Mutating a minibinder against a bacterial polyketide cyclase

The target is a bacterial polyketide cyclase, possibly one domain of it: MKTDSLSAKAKTRIKRPPSEVFAAFADADLMSKFWFTRRDKGLKEGETVKWYVGSDDGAFAFDVLVKELRKPERIVIEWMGQDGNPARVVWTFEESEQGDTILTVEESGYAGSNDAIVERALDSTGGFNQVVVAAKALVEHGVEVNVVADHVP

The starting design is a helical minibinder of 74 residues: SRIESVLRLLLKFEPPRDAAEYAVEQGLTPDEFRDFLRPILRDLFGDDPELIEIMADVLVRKRERERAAREAAQ

Predicted starting complex, target first:
């Protein structure tokens, strides 16, 4: 289907080296400051890791399959959407001529009806664009903006 | 449910949802809403006219279904 080629994409410059930007997503303590709160274990290629939304014992957790972990350039995961269909998320951390990072986050590989795919692409585009800006705030300025904890419905 | 609430949280950061509410507030016809959406969708997803029309049609139909559901619940 034509919509199968849709992806949700966020892209920003972060004025720090790729190793530091990579760490914001690879290190659970750093990521908890702007996105998901904790993990059951560290990221490892080929393994499924539980990511948590809250910090109490009953916190919601979801499975993340780590498909590729190439420090400091690339992370690839697979996770499930609301409809139970998987999608792939790719981070790329490219060094600019100035030594800054060009961060791209792209979710793709959607399945389901055209309506579901379009809604997922639109929803994830908004979410990932907030996440990359929150990561930029943390990495460049040490400012914590948690897009999950501070969300108001 | 708690699971549904968390999934909705993950999905609520999408700009075109605000566009649908804007269109309702401005009283846009379906064609006016499509015209409003096309440049936004093109910027976000690239200039593929066939795909942009599919996406716009999904959003137009979603707006009409949500409006009908709200009216039926009153």
């Amino acid at each position: 289907m034509k919509t199968d080629s849709l992806s949700a994409k966020a892209k920003t410059r972060i004025k720090r080296p790729p190793s530091e930007v990579f760490a914001a997503f690879a290190d659970a303590d750093l990521m908890s400051k702007f996105w998901f709160t904790r993990r059951d274990k560290g990221l490892k290629e080929g393994e499924t890791v539980k990511w948590y939304v809250g910090s109490d014992d009953g916190a919601f957790a979801f499975d993340v399959l780590v498909k590729e972990l190439r420090k400091p350039e690339r992370i690839v995961i697979e996770w499930m959407g609301q409809d139970g269909n998987p999608a792939r998320v790719v981070w790329t951390f490219e060094e600019s001529e100035q030594g800054d990072t060009i961060l791209t986050v792209e979710e793709s590989g959607y399945a389901g009806s055209n309506d579901a795919i379009v809604e997922r692409a639109l929803d994830s585009t908004g979410g990932f664009n907030q996440v990359v800006v929150a990561a930029k705030a943390l990495v460049e300025h040490g400012v914590e903006v948690n897009v999950v904890a501070d969300h108001v419905p | 449910s708690r699971i549904e609430s968390v999934l909705r949280l993950l999905l609520k950061f999408e700009p075109p949802r605000d566009a649908a509410e804007y269109a309702v507030e401005q009283g846009l016809t379906p064609d006016e809403f499509r015209d409003f959406l096309r440049p936004i969708l093109r910027d976000l997803f690239g200039d593929d006219p066939e795909l942009i029309e599919i996406m716009a049609d999904v959003l137009v139909r979603k707006r009409e279904r949500e409006r009908a559901a709200r009216e039926a619940a009153q």

The site combines the target's N-terminal stretch with a helical surface running from about N114 to V133. Binder F45, L51, M55, V58 and L59 cover a hydrophobic patch formed by target L6, V118, A121 and L122. Around it, binder R17, D48 and R61 make salt bridges with target D123, K2 and D115, respectively. All structures and outcomes here come from computational predictions of the interface, and none is measured.

The first mutant, F45→H/D48→A, ranks worse than the starting design. Binder F45, in helix 3, had rested against target L6, A121 and L122, while D48, in the following loop, paired with target K2. The mutant has no reliable pose. A more polar ring on a hydrophobic patch and a lost charge pair are both plausible costs, but their effects cannot be separated.

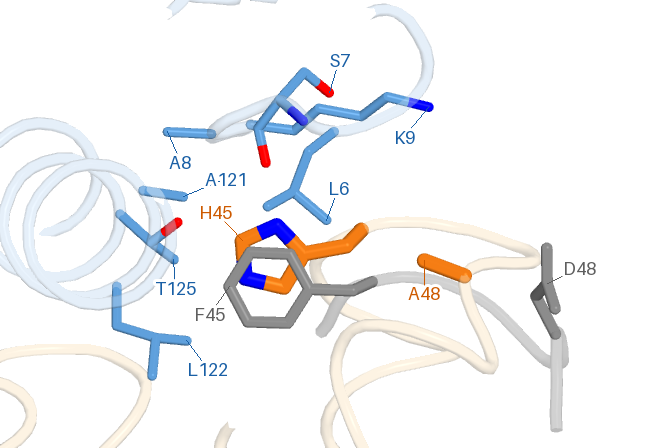
F45→H/D48→A near target L6, A121 and L122, with old side chains in gray, new ones in orange and target residues in blue. Each close-up shows one of several predicted models, with close polar atoms joined by dashes; the text goes by what most predictions agree on, which may be fewer bonds.

I54→W outperforms the starting design in silico. In helix 4, isoleucine touched only target K2, whereas tryptophan reaches target M1, T3, N114 and V118. The broad ring probably helps by spanning the N-terminus and the neighbouring helix. The binder also shifts, so that its L59 gains target V118 and its M55 leaves target L122. This mutant becomes the best design so far.

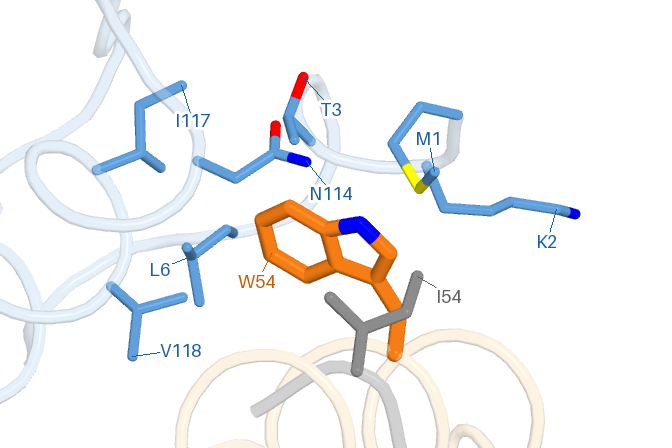
I54→W among target M1, K2, T3, N114 and V118.

With W54→L, predicted affinity is lower. The tryptophan's reach across target M1, T3, N114 and V118 gives way to an uncertain placement of the whole binder. Leucine is hydrophobic too, which suggests that size or shape matters in this pose. Tryptophan stays.

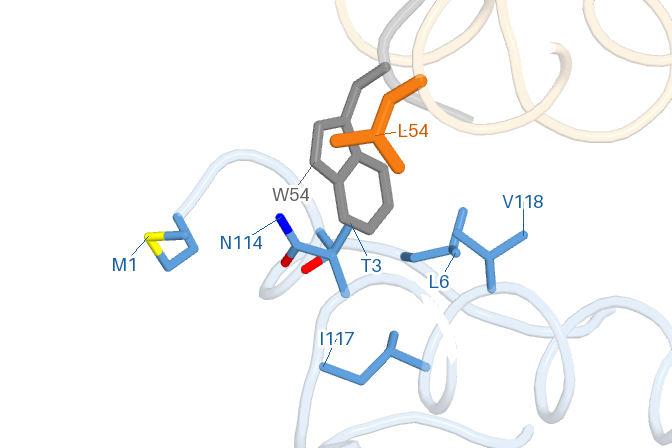
W54→L beside target M1, T3, N114 and V118.

K62→E ranks far worse than the best design so far. The lysine, in binder helix 4, forms a salt bridge with target E119. Glutamate would replace that attraction with repulsion, on a helix that also carries target D115, and this may be why the prediction finds no convincing complex.

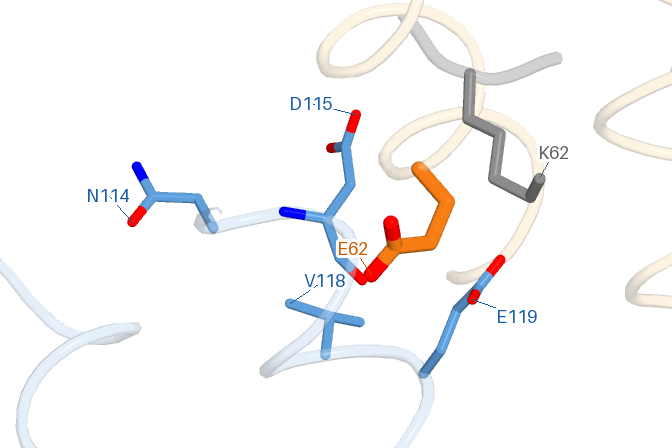
K62→E with target D115, V118 and E119.

V58→R is predicted to be severely damaging. This compact helix 4 valine sits against target N114 and V118, and with arginine the binding mode becomes unclear. Although acidic target residues lie nearby, a long, charged side chain probably fits poorly in a spot suited to close hydrophobic packing.

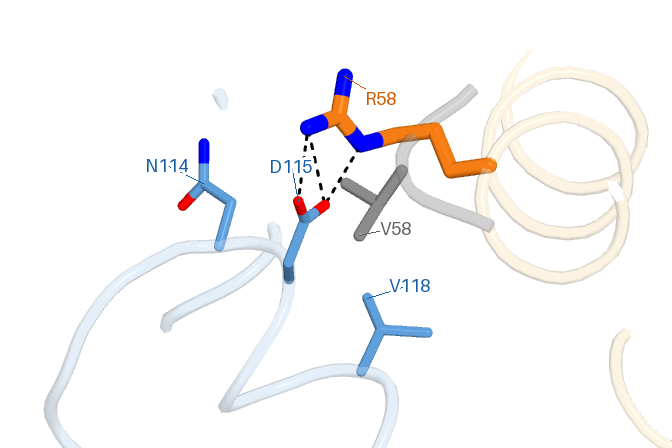
V58→R facing target N114, D115 and V118.

V6→M is predicted to be tolerated, ranking about level with the best design so far. Neither valine nor methionine at this position in binder helix 1 keeps a steady contact with the target. The pose moves without a clear benefit, and valine is kept.

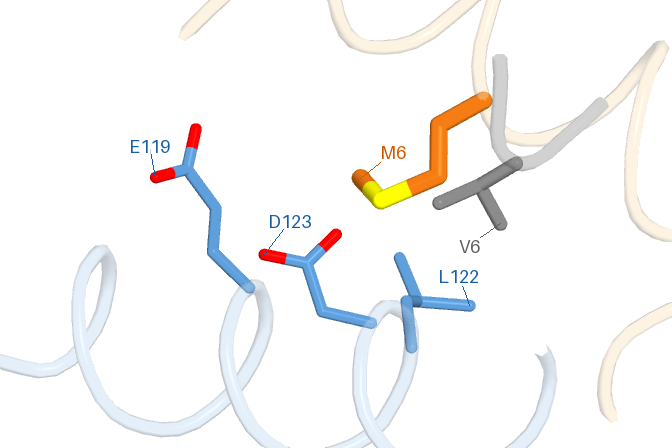
V6→M, with target E119, L122 and D123.

D48→A, now on its own, comes out far behind in the prediction. In the current pose this binder loop residue only grazes target S5, yet the alanine mutant cannot be placed with confidence. So faint a contact does not explain the loss. An aspartate just before a helix often caps it, so D48 may hold the start of helix 4 in shape.

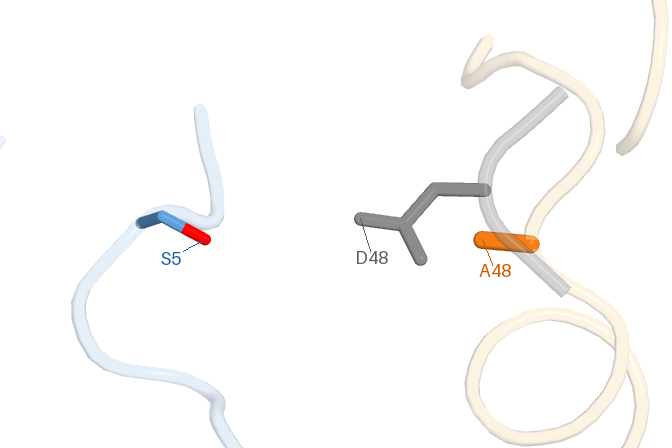
D48→A next to target S5.

Predicted affinity is much lower for V6→I/F45→L. Binder V6 has no lasting target contact, while F45 lies against target L6, S7, A121 and L122. No dependable pose remains. Leucine's smaller, nonaromatic side chain is the likelier cause, though the pair does not rule out a contribution from position 6.

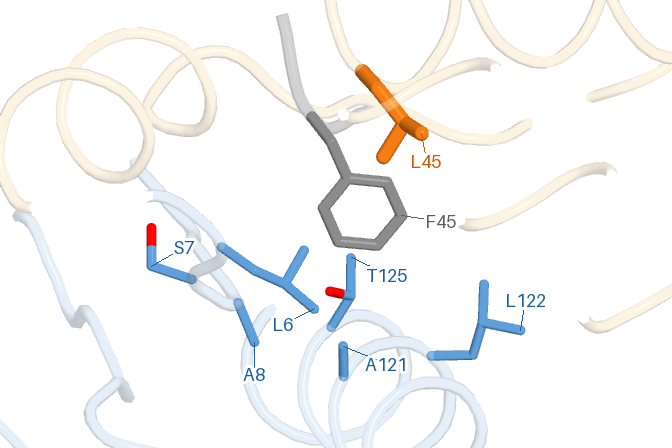
F45→L laid onto the earlier design's pose, with target L6, S7, A121 and L122.

M55→K/R65→Q underperforms by a wide margin in silico. Both positions are in binder helix 4, where M55 contacts target L6 and R65 forms a salt bridge with target D115. The mutant brings a charge to the hydrophobic patch and removes one from beside an acid. Either could account for its failure to settle on the target.

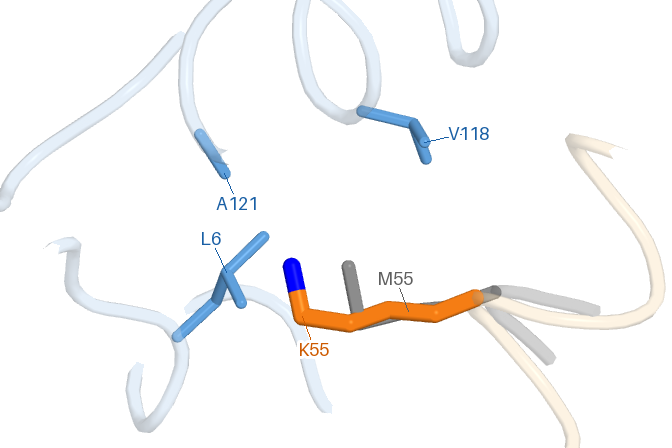
M55→K laid onto the earlier design's pose, with target L6, V118 and A121.

D48→S/R65→H also ranks far worse. Binder D48 had brushed target S5 and R65 had paired with target D115, but the mutant's position is unresolved. Histidine is shorter than arginine and mostly uncharged, making it a poor salt bridge partner. Serine can cap a helix but lacks aspartate's charge. Since D48 is sensitive by itself, the loss cannot be pinned on R65.

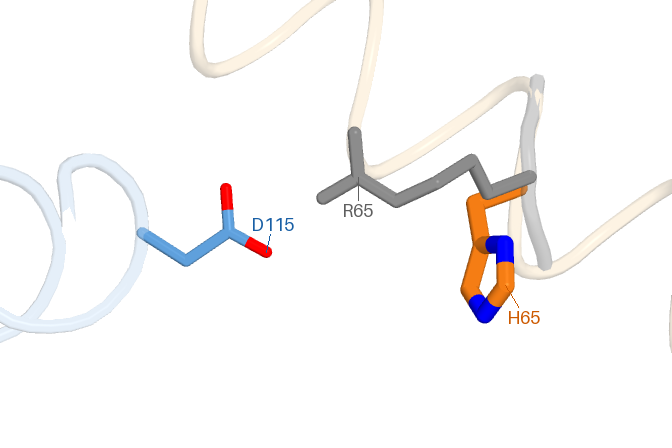
R65→H laid onto the earlier design's pose, with target D115.

F45→I/E50→Y is predicted to be highly damaging. Binder E50, early in helix 4, has no regular target contact at this stage, whereas F45 meets target L6, S7, A121 and L122. Again there is no trustworthy pose. Isoleucine may cover the patch less well than a flat ring, although the tyrosine could also interfere.

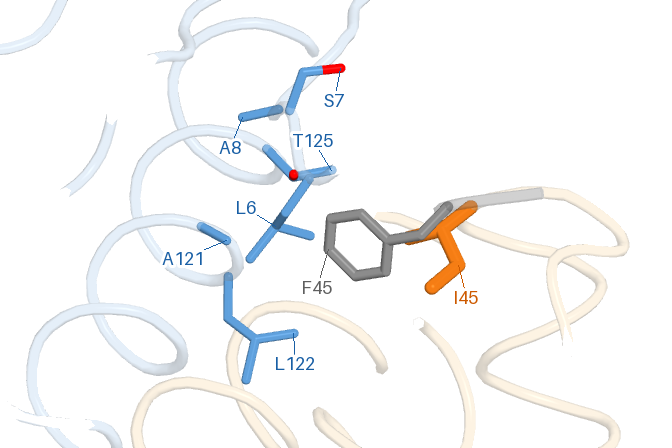
F45→I laid onto the earlier design's pose, with target L6, S7, A121 and L122.

L51→A falls far behind in the prediction. The leucine, near the start of binder helix 4, lies against target L6, and trimming it leaves the complex poorly defined. Alanine suits a helix well, so the likely cost is lost hydrophobic bulk, against the target or within the binder.

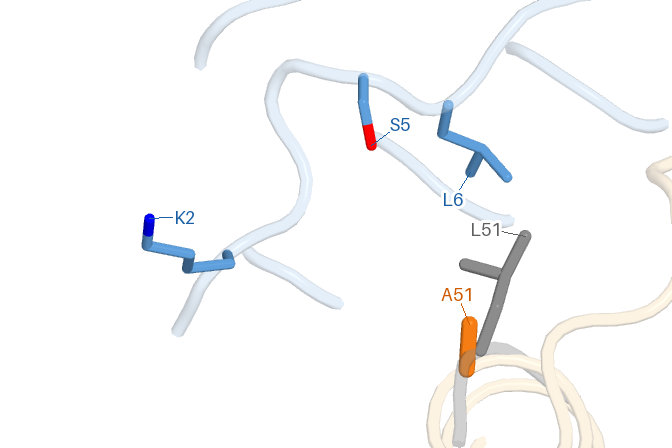
L51→A near target K2, S5 and L6.

V60→I ranks far better than the best design so far. Neither side chain at this helix 4 position makes steady contact with the target, but the pose shifts. Binder K12 now meets target N129, P16 meets target D123, and F13 gains a backbone hydrogen bond with target Q130. In exchange, binder F45, W54 and V58 let go of target S7, T3 and N114, respectively. The extra methyl group may alter packing inside the binder and seat it differently. This mutant, carrying W54 and I60, becomes the best design so far.

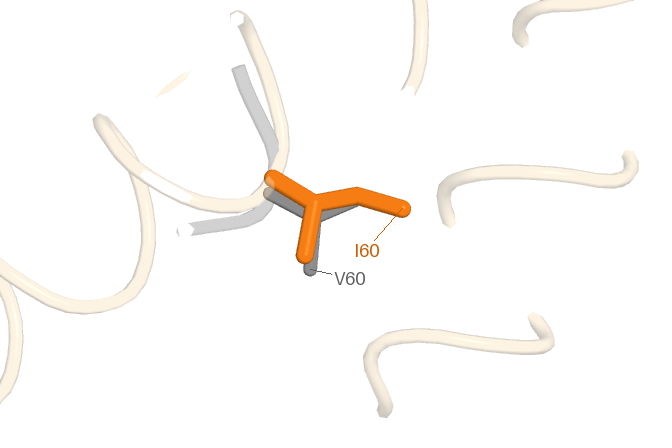
V60→I with the old binder laid onto the new pose, and no target residue close enough to be drawn.

With L59→Q, predicted affinity drops steeply. Unlike its neighbour I60, binder L59 faces the target, where it rests on L122. Glutamine is similar in size but ends in an amide that needs hydrogen bond partners. A leucine side chain offers none, which may explain why this mutant lacks a credible pose.

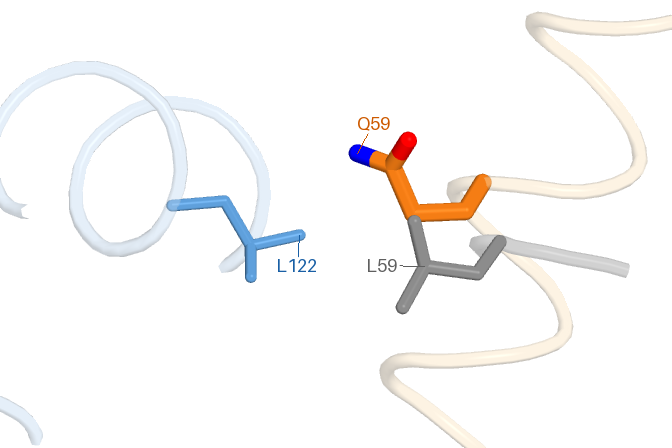
L59→Q opposite target L122.

E14→Q/F36→H is predicted to be advantageous. Binder position 14, in the loop after helix 1, only skims target G126 and Q130 both before and after, and position 36, in helix 3, has no steady target contact with either residue. The contacts do not explain the gain. Removing a negative charge near an acidic target surface could help, but neither mutation can be credited alone. Both join W54 and I60 in the best design so far.

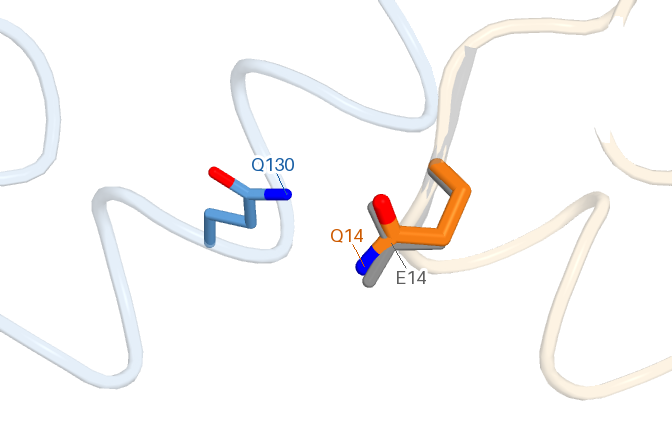
E14→Q beside target Q130.

L51→I leaves the ranking about unchanged. Binder L51 now touches target M1 and L6, and isoleucine keeps only the contact with M1. Set beside the alanine result, this suggests that hydrophobic bulk matters more here than exact shape, or than the contact with target L6 itself. Leucine is retained.

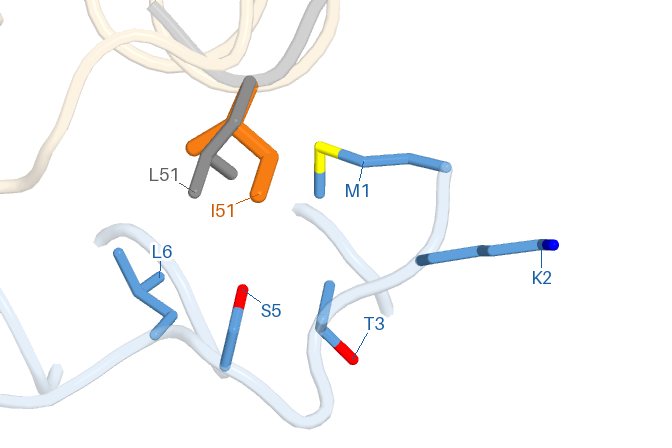
L51→I with target M1 and L6.

W54→I, which restores the starting residue, comes out roughly even in the prediction. By now tryptophan lies against target M1 and N114 and donates a hydrogen bond to target D115, while isoleucine makes only glancing contact with target T3 and V118. Binder E50 and L51 lose target M1, but E50 picks up target K2 and V58 picks up target D115. These gains may compensate, and tryptophan's earlier advantage appears to depend on the surrounding sequence and pose. W54 is kept.

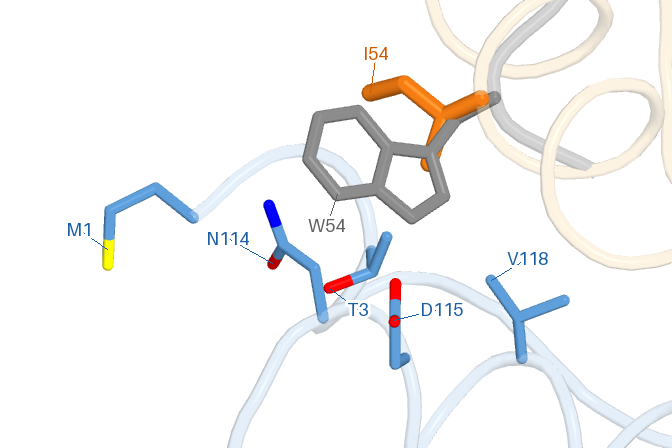
W54→I among target M1, T3, N114, D115 and V118.

F45→I, by itself, ranks far worse. Phenylalanine spans target L6, A121, L122 and T125, whereas isoleucine hardly reaches target L6 and S7. Binder E50 also loses its hydrogen bond to the backbone of target M1. New contacts from binder V58 to target D115, and from K62 and R65 to target E119, do not make up the difference. The large ring seems needed to fill this patch, in keeping with the paired mutants that placed histidine, leucine or isoleucine here.

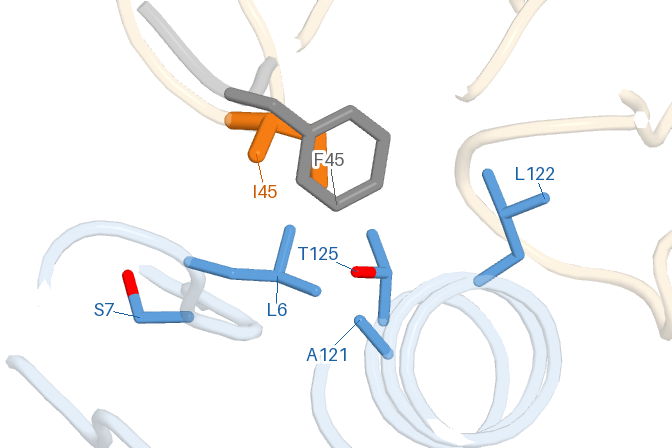
F45→I against target L6, S7, A121, L122 and T125.

The best design overall carries E14→Q/F36→H/I54→W/V60→I. It ranks far better than the starting design, and its interface is predicted with confidence.

Its sequence is: SRIESVLRLLLKFQPPRDAAEYAVEQGLTPDEFRDHLRPILRDLFGDDPELIEWMADVLIRKRERERAAREAAQ

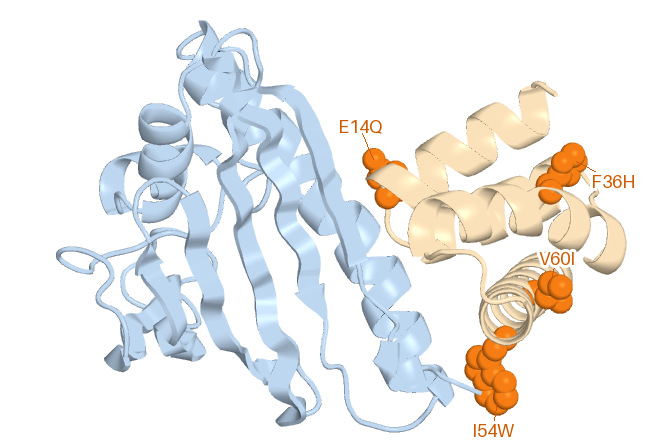
The final complex, with the target in pale blue, the binder in pale orange and side chains that differ from the start as orange spheres.

Against this target, the predictions favor a hydrophobic centre over target L6, V118, A121 and L122. On the binder, that means phenylalanine at 45, leucine or isoleucine at 51, compact valine at 58 and leucine at 59. M55 belongs to the same centre, though it was changed only in a pair. At the edge, tryptophan at 54 reaches the target's N-terminus and helix together, but isoleucine does about as well in the final setting.

Along the acidic rim, the predictions favor positive charge, with binder K62 opposite target E119 and, untested by mutation, R61 opposite target D115. Binder K12, F13 and P16 extend the interface toward target D123, N129 and Q130. Positions with little or no contact also count: aspartate at 48, isoleucine at 60 and the Q14/H36 pair are all favored. The changes to avoid, according to the predictions, are shrinking binder positions 45 or 51, putting polar or charged side chains in the hydrophobic centre, replacing binder D48, and setting an acid against target E119.